Student: A glycine, with no side chain to cover its backbone, lies near the start of a helix at this site on a bacterial DUF4031 domain-containing protein.

The target sequence is: MKPLNRKPRLTYYCDKNRHLVCTPYSRENLDKMADRLGIGRHWFHKHHYDIPARRIGEIMNKCTIVSSKDIVRIIRNEYE

The starting binder, a nanobody, is: EVQLVESGGGLVQAGGSLRLSCVASGIIIRNHAMAWYRQPPGNERDWVATIFKNVEFYADSVKGRFTVSRDNAKNTLYLQMNSLEPEDTATYYCWDMNNNIWGQGTLVTVSS

The two are predicted to dock like this:
């Protein structure tokens, strides 16, 4: 029996500074999140993507809104 | 049937203040992502501010000077503009991002 090919489950998070990350946190998963959301690589900045201004409402509906402190915890893999 | 109508524009001296209003009819904006954009003469529309789920987002050029807010009882979006500069001269538009509906705009002219 061949194993099923399933996309990894990602949870998206954003804050009031338009910073966008996901869990499980990794650069690979951030890029997968960006691809799924149609966000180009030029929005990537060190440890997160930025949400394009005109897409704030659309993308925030797909995210859990958190504090900027929580974004840092996610980047450090210290977020539950 | 569905309309966004901006008002409150006008001529103001640099350093002055204006409050813009955007009254929605035919829809309820309470839970919508609502934005202000502006179009300087001869230029493209630029993002100014967005409010969604009581979180406010601002362009860097207006942070600390402009405040976006919403009055759900009046179904109205506001933009409080303080410390106005000549570079703020533009036609200001409100945008219901959920329904992709724009108002007609209101002109703000800031003189030195």
């Amino acid at each position: 029996m061949k194993p099923l090919n399933r996309k990894p489950r990602l949870t998206y998070y954003c804050d009031k500074n338009r910073h966008l990350v996901c869990t499980p946190y990794s650069r690979e998963n951030l890029d997968k999140m960006a691809d799924r959301l149609g966000i180009g690589r030029h929005w990537f900045h060190k440890h997160h993507y930025d949400i394009p201004a005109r897409r704030i409402g659309e993308i925030m509906n797909k995210c859990t809104i958190v504090s900027s402190k929580d974004i840092v915890r996610i980047i450090r893999n210290e977020y539950e | 049937e569905v309309q966004l109508v901006e008002s409150g524009g006008g001529l103001v001296q640099a350093g002055g203040s204006l409050r813009l209003s955007c009254v929605a009819s035919g829809i309820i904006i309470r839970n919508h992502a609502m934005a202000w954009y502006r179009q300087p003469p001869g230029n493209e529309r630029d993002w100014v501010a967005t409010i969604f789920k009581n979180v406010e987002f601002y362009a860097d050029s207006v942070k600390g000077r402009f405040t976006v807010s919403r009055d759900n009882a009046k179904n109205t979006l506001y933009l409080q503009m303080n410390s106005l500069e000549p570079e703020d001269t533009a036609t200001y538009y409100c945008w219901d991002m959920n329904n992709n509906i724009w108002g007609q705009g209101t002109l703000v002219t800031v003189s030195s």

How do they meet?

Tutor: All the structures and outcomes here are computed, and none is measured. Numbering runs sequentially along each chain, without an antibody scheme. Your glycine is target Gly57, in a helix with Ile56, Glu58, Met60 and Asn61. The binder's CDR2 lies against that helix and reaches target Lys16 and Arg18. Framework Trp47 touches target Arg18, Ala53 and Ile56, while CDR3 meets target Arg54. This design is our first reference.

Student: The first trial puts histidine in place of Phe52 and leucine in place of Phe57, both in CDR2. Phe52 touches target Gly57, Met60 and Asn61; Phe57 touches target Lys16, Arg18, Ile56 and Met60. What happens?

Tutor: Predicted affinity decreases, and the model cannot place the binder reliably. Histidine is more polar and leucine lacks a flat ring, so either may cover target Met60 less well.

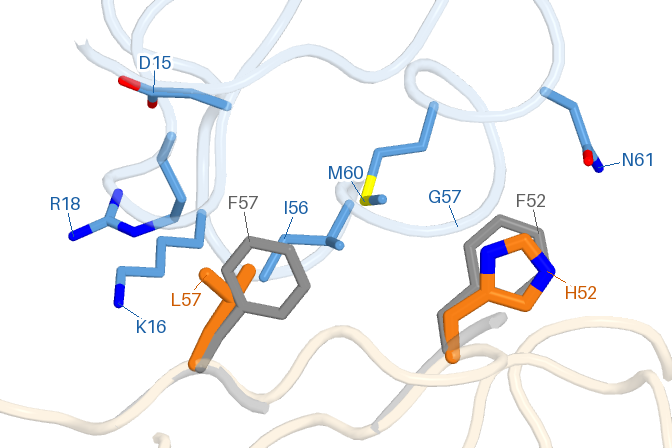
Histidine at binder 52 and leucine at 57 overlaid near target Ile56 and Met60, with old side chains gray, new ones orange and target residues blue. Here and below, any dashes link polar atoms that lie close in one sampled model; only those that persist from model to model count as bonds in the text.

Student: What about leucine in place of Phe57 again, with alanine in place of Glu56, which only grazes target Lys16?

Tutor: That variant is less likely to bind, by the model, and its pose is uncertain. Suspicion falls on the shared leucine, though neither trial isolates it.

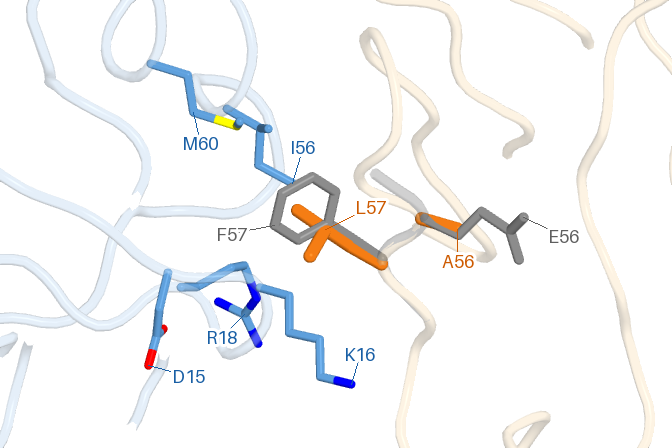
Alanine at binder 56 and leucine at 57 overlaid near target Lys16, Arg18 and Met60.

Student: In CDR3 comes glutamate in place of Met97, which rests on target Arg54, and alanine in place of Asn99, which has no lasting contact.

Tutor: Predicted affinity increases greatly, and both mutations enter the reference. Glu97 lies against target Arg55 and Gly57 and hydrogen-bonds to the backbone of target Ile56, Gly57 and Glu58. A helix's first turn has free NH groups, so the carboxylate probably caps it. Ala99 makes no steady contact, but its share cannot be separated. Binder Lys53 also leaves target Ile65 to touch Met60 and hydrogen-bond to Asn61.

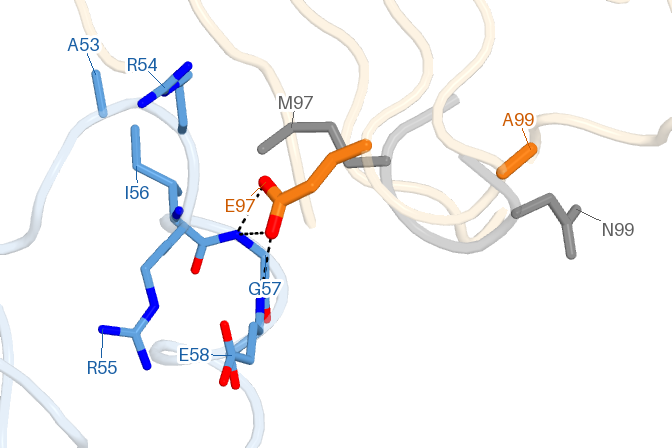
Glutamate at binder 97 and alanine at 99, with target Ala53 through Glu58.

Student: Next is valine in place of that Lys53, with glutamine in place of Phe57, the ring on target Ile56 and Met60.

Tutor: The pair is predicted to be strongly deleterious, with no dependable pose. Valine cannot make lysine's hydrogen bond, and glutamine probably suits those nonpolar neighbours poorly.

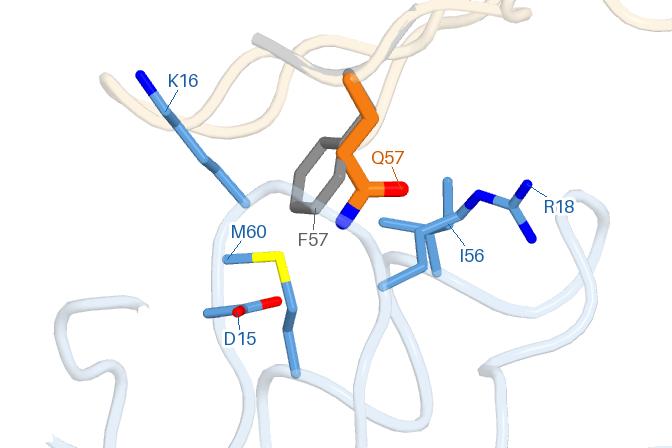
Glutamine at binder 57 overlaid near target Arg18, Ile56 and Met60.

Student: And leucine in place of Phe52, plus leucine in place of Glu97? Both old residues touch target Gly57.

Tutor: Predicted affinity decreases sharply. No clear arrangement emerges, plausibly because leucine's side chain cannot accept hydrogen bonds from the helix, although the missing ring may matter too.

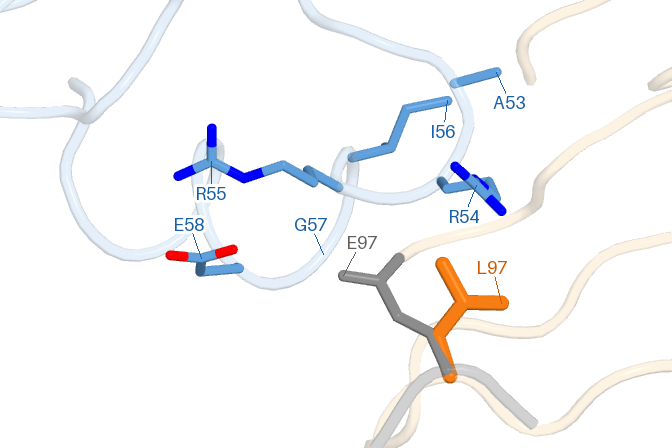
Leucine at binder 97 overlaid near target Ile56, Gly57 and Glu58.

Student: Suppose we have aspartate in place of Glu56, at the edge of target Lys16, and isoleucine in place of Glu97, at the helix backbone.

Tutor: By the model, this is far less likely to bind, and its placement is unresolved. Aspartate keeps the charge at a marginal contact, so losing the cap seems the likelier cause.

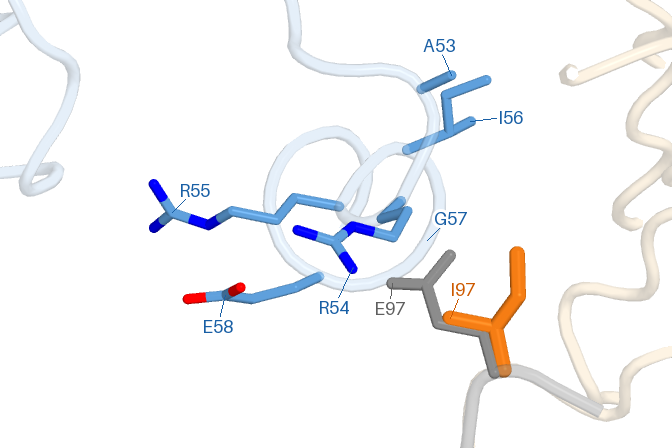
Isoleucine at binder 97 overlaid near target Arg55 through Glu58.

Student: How about tryptophan in place of Glu56 and tyrosine in place of Phe57, the neighbours beside target Lys16?

Tutor: They are predicted to be highly deleterious, leaving no trustworthy contacts to inspect. The tryptophan may be too bulky, or the added hydroxyl may fit badly where phenylalanine sits.

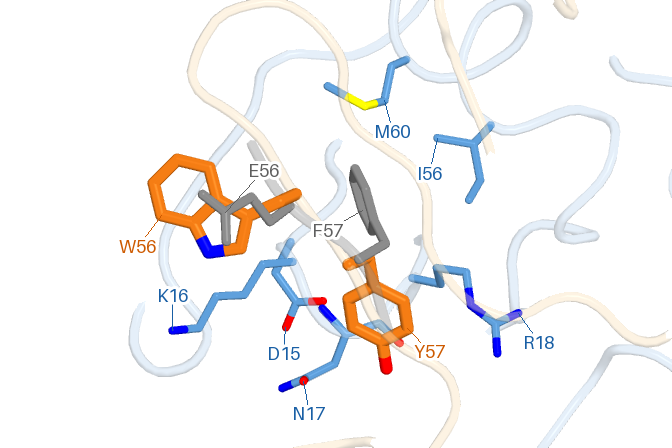
Tryptophan at binder 56 and tyrosine at 57 overlaid near target Lys16, Asn17 and Arg18.

Student: Now both rings on target Met60 change: leucine in place of Phe52 and valine in place of Phe57.

Tutor: Predicted affinity decreases steeply. The binder shifts, neither new residue keeps a steady contact, and binder Lys53 and Val55 lose their hold on the helix. Smaller hydrophobic side chains apparently cannot maintain this seating.

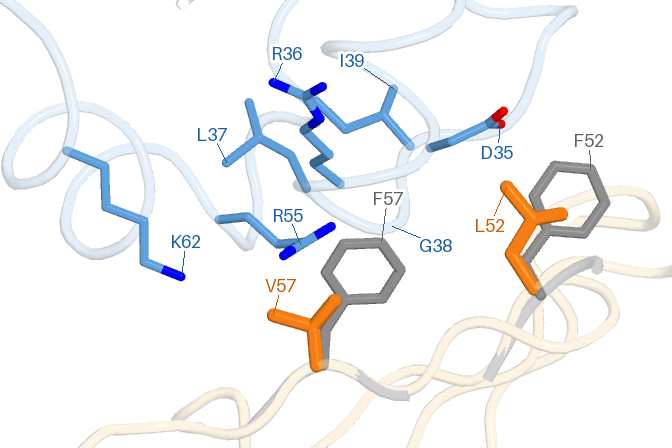
Leucine at binder 52 and valine at 57, with the old binder laid onto the new pose, and target Asp35 through Ile39, Arg55 and Lys62.

Student: What of methionine in place of Phe52, along the target helix, and aspartate in place of Glu97, at its start?

Tutor: The model finds this much less likely to bind and settles on no pose. Aspartate keeps the charge but may fall short of the backbone; flexible methionine could also be responsible.

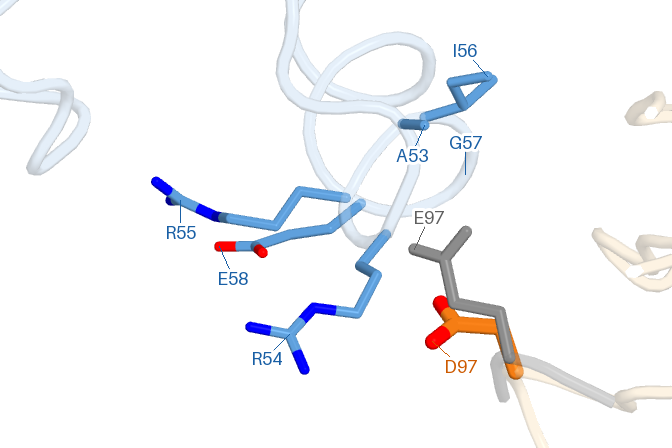
Aspartate at binder 97 overlaid near target Ile56, Gly57 and Glu58.

Student: Then leucine in place of Phe57 and alanine in place of Glu97, where both originals contact target Ile56?

Tutor: There is a large decrease in predicted affinity, and the pose is unreliable. The likely cost is giving up ring packing and backbone hydrogen bonds together.

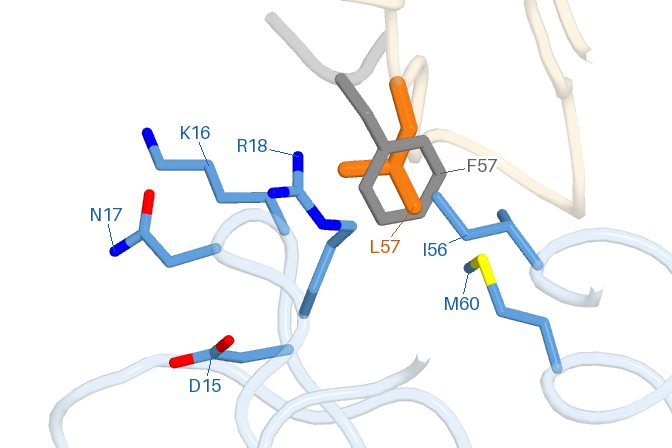
Leucine at binder 57, with target Lys16, Arg18, Ile56 and Met60.

Student: Elsewhere, there is proline in place of Ala33, a CDR1 residue that brushes target Gly57, and threonine in place of Trp95, which leans on target Arg54.

Tutor: This is predicted to be strongly deleterious. Pro33 sits against target Gly57, but Thr95 has no stable contact, and binder Glu97 loses its packing and its hydrogen bond to target Ile56. Either mutation might disturb the cap, and threonine offers arginine no broad face.

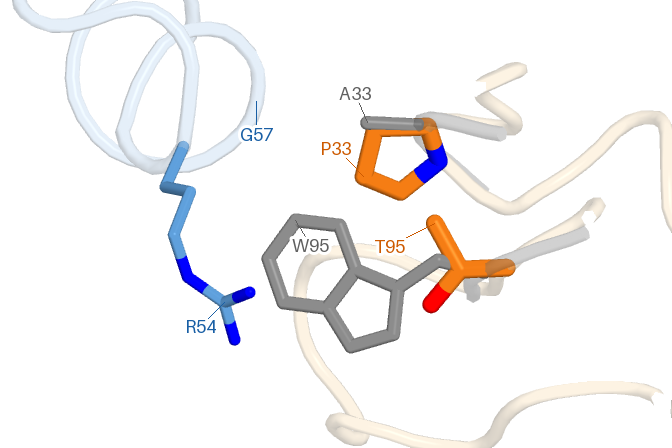
Proline at binder 33 and threonine at 95, with target Arg54 and Gly57.

Student: Back at the rings over target Met60, what about leucine in place of Phe52 and leucine in place of Phe57?

Tutor: Binding is far less likely, by the model, with no convincing pose. Leucine preserves hydrophobicity, which suggests that ring size or shape matters at one or both positions.

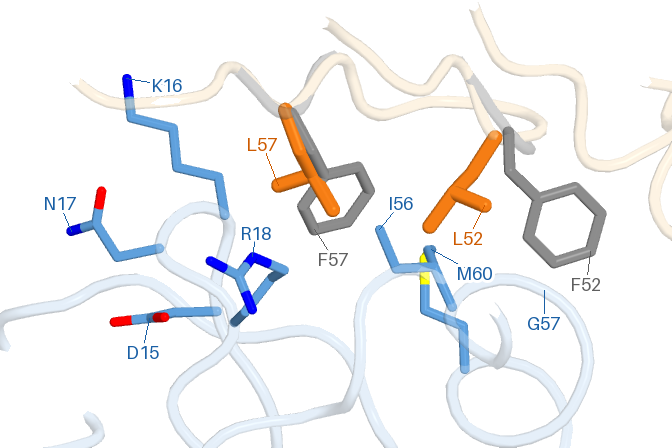
Leucines at binder 52 and 57 overlaid near target Ile56, Gly57 and Met60.

Student: Consider glutamine in place of Glu97, the partner of the helix backbone, and asparagine in place of Ala99, which touches nothing consistently.

Tutor: Predicted affinity decreases greatly. Gln97 keeps only the hydrogen bond to target Gly57, Asn99 makes no steady contact, and binder Lys53 slips off target Met60. Glutamine has glutamate's reach without its charge, so the carboxylate probably matters, though restoring Asn99 could contribute.

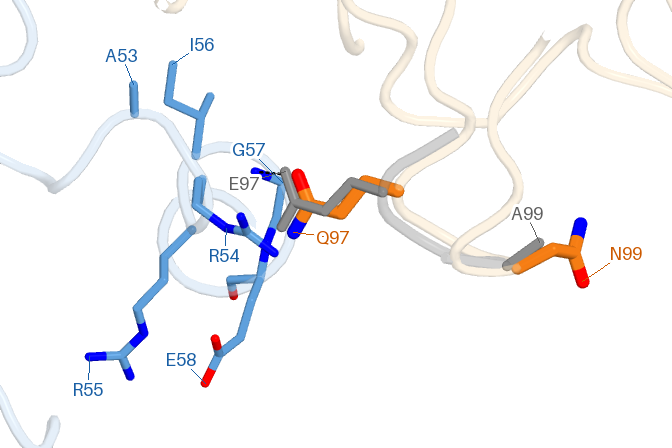
Glutamine at binder 97 and asparagine at 99, with target Ala53 through Glu58.

Student: What follows from tyrosine in place of Phe52, beside target Asn61, and methionine in place of Trp95, on target Arg54?

Tutor: Together they are predicted to be very deleterious. Without a reliable pose, contacts cannot say which is responsible, although removing tryptophan's flat surface from the arginine is a plausible cost.

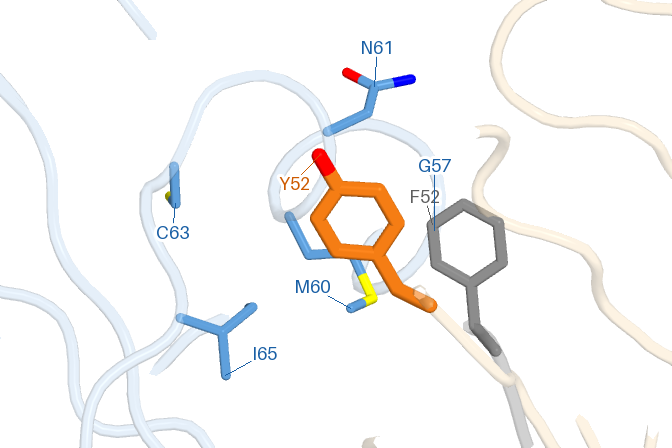
Tyrosine at binder 52, with target Gly57, Met60 and Asn61.

Student: And arginine in place of Ala33 with histidine in place of Phe52? Both old residues lie by target Gly57.

Tutor: The variant is much less likely to bind, by the model, and its position is uncertain. Arginine may crowd the close approach that glycine allows, while histidine offers less nonpolar surface.

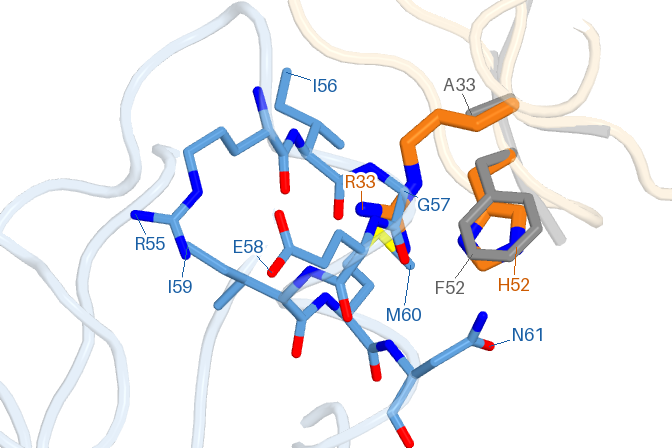
Arginine at binder 33 and histidine at 52 overlaid near target Gly57, Glu58 and Asn61.

Student: Another trial has tyrosine in place of Asn31, a CDR1 residue without steady contact, and tyrosine in place of Phe52, on target Gly57, Met60 and Asn61.

Tutor: The pair is predicted to be beneficial, and this becomes the reference. Tyr52 keeps the ring's contacts and adds a hydrogen bond to target Asn61, while binder Val55 loses touch with target Lys16. The new bond may explain the gain, but Tyr31, despite having no lasting contact, could act indirectly. The earlier loss with Tyr52 now points more toward methionine at 95.

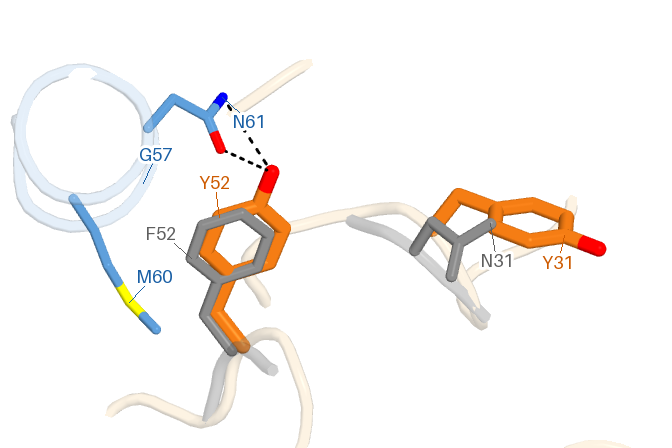
Tyrosines at binder 31 and 52, with target Gly57, Met60 and Asn61.

Student: From there, take histidine in place of Ala33, barely reaching target Gly57, and tyrosine in place of Trp95, against target Arg54.

Tutor: Predicted affinity decreases sharply, and no pose is well supported. Histidine may be too large at 33, or a smaller aromatic may not suffice at 95.

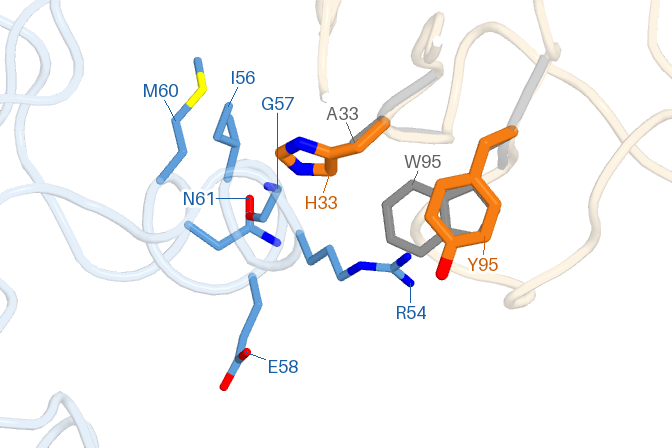
Histidine at binder 33 and tyrosine at 95 overlaid near target Arg54 and Gly57.

Student: What about methionine in place of Phe57, on target Ile56 and Met60, and serine in place of Glu97, at the helix start?

Tutor: They are predicted to be severely deleterious, with the arrangement left in doubt. Serine can hydrogen-bond but is short and uncharged, and methionine probably mimics the ring poorly.

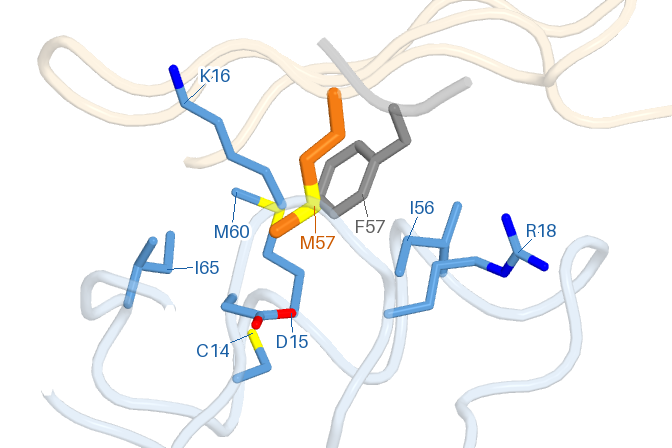
Methionine at binder 57, with target Lys16, Arg18, Ile56 and Met60.

Student: And asparagine in place of Tyr52, which bonds to target Asn61, with aspartate in place of Phe57, against target Lys16 and Arg18?

Tutor: By the model, binding becomes far less likely, and no credible pose appears. Those basic residues might seem to welcome aspartate, but small polar groups probably leave target Ile56 and Met60 poorly covered.

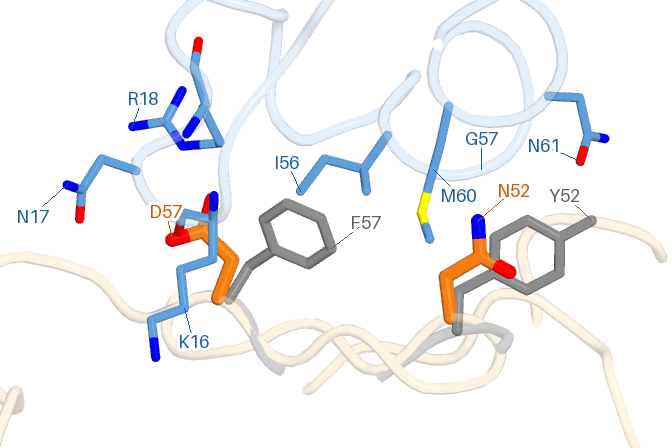
Asparagine at binder 52 and aspartate at 57 overlaid near target Lys16, Arg18, Met60 and Asn61.

Student: Which design stands best overall?

Tutor: The one carrying Tyr31, Tyr52, Glu97 and Ala99. Its predicted affinity is far above the starting design's, and its interface is confidently modelled, including a hydrogen bond from framework Lys63 to target Asn17.

Its sequence is: EVQLVESGGGLVQAGGSLRLSCVASGIIIRYHAMAWYRQPPGNERDWVATIYKNVEFYADSVKGRFTVSRDNAKNTLYLQMNSLEPEDTATYYCWDENANIWGQGTLVTVSS

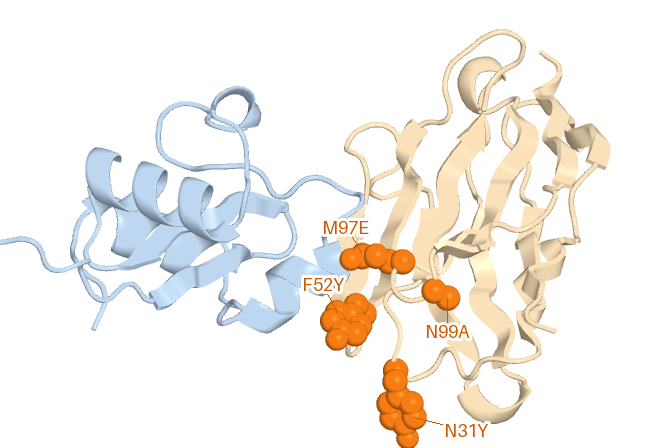
The whole final complex, with the target pale blue, the binder pale orange and side chains that differ from the start as orange spheres.

Student: So what does this target want from a binder?

Tutor: The mutations come in pairs, so individual roles are inferences. The predictions favor glutamate at binder 97, with the reach and charge to cap the target helix. They favor phenylalanine at 57, across target Lys16, Arg18, Ile56 and Met60, and a ring at 52 over target Gly57, preferably tyrosine bonding to Asn61. Around these, they favor keeping binder Trp95 on target Arg54, binder Lys53 by target Asn61, and a small alanine at 33; binder Trp47 and Thr50 also meet target Ile56 but are never varied. They disfavor shortening or neutralizing the glutamate, adding bulk at 33, and trading the rings for smaller side chains, even hydrophobic ones.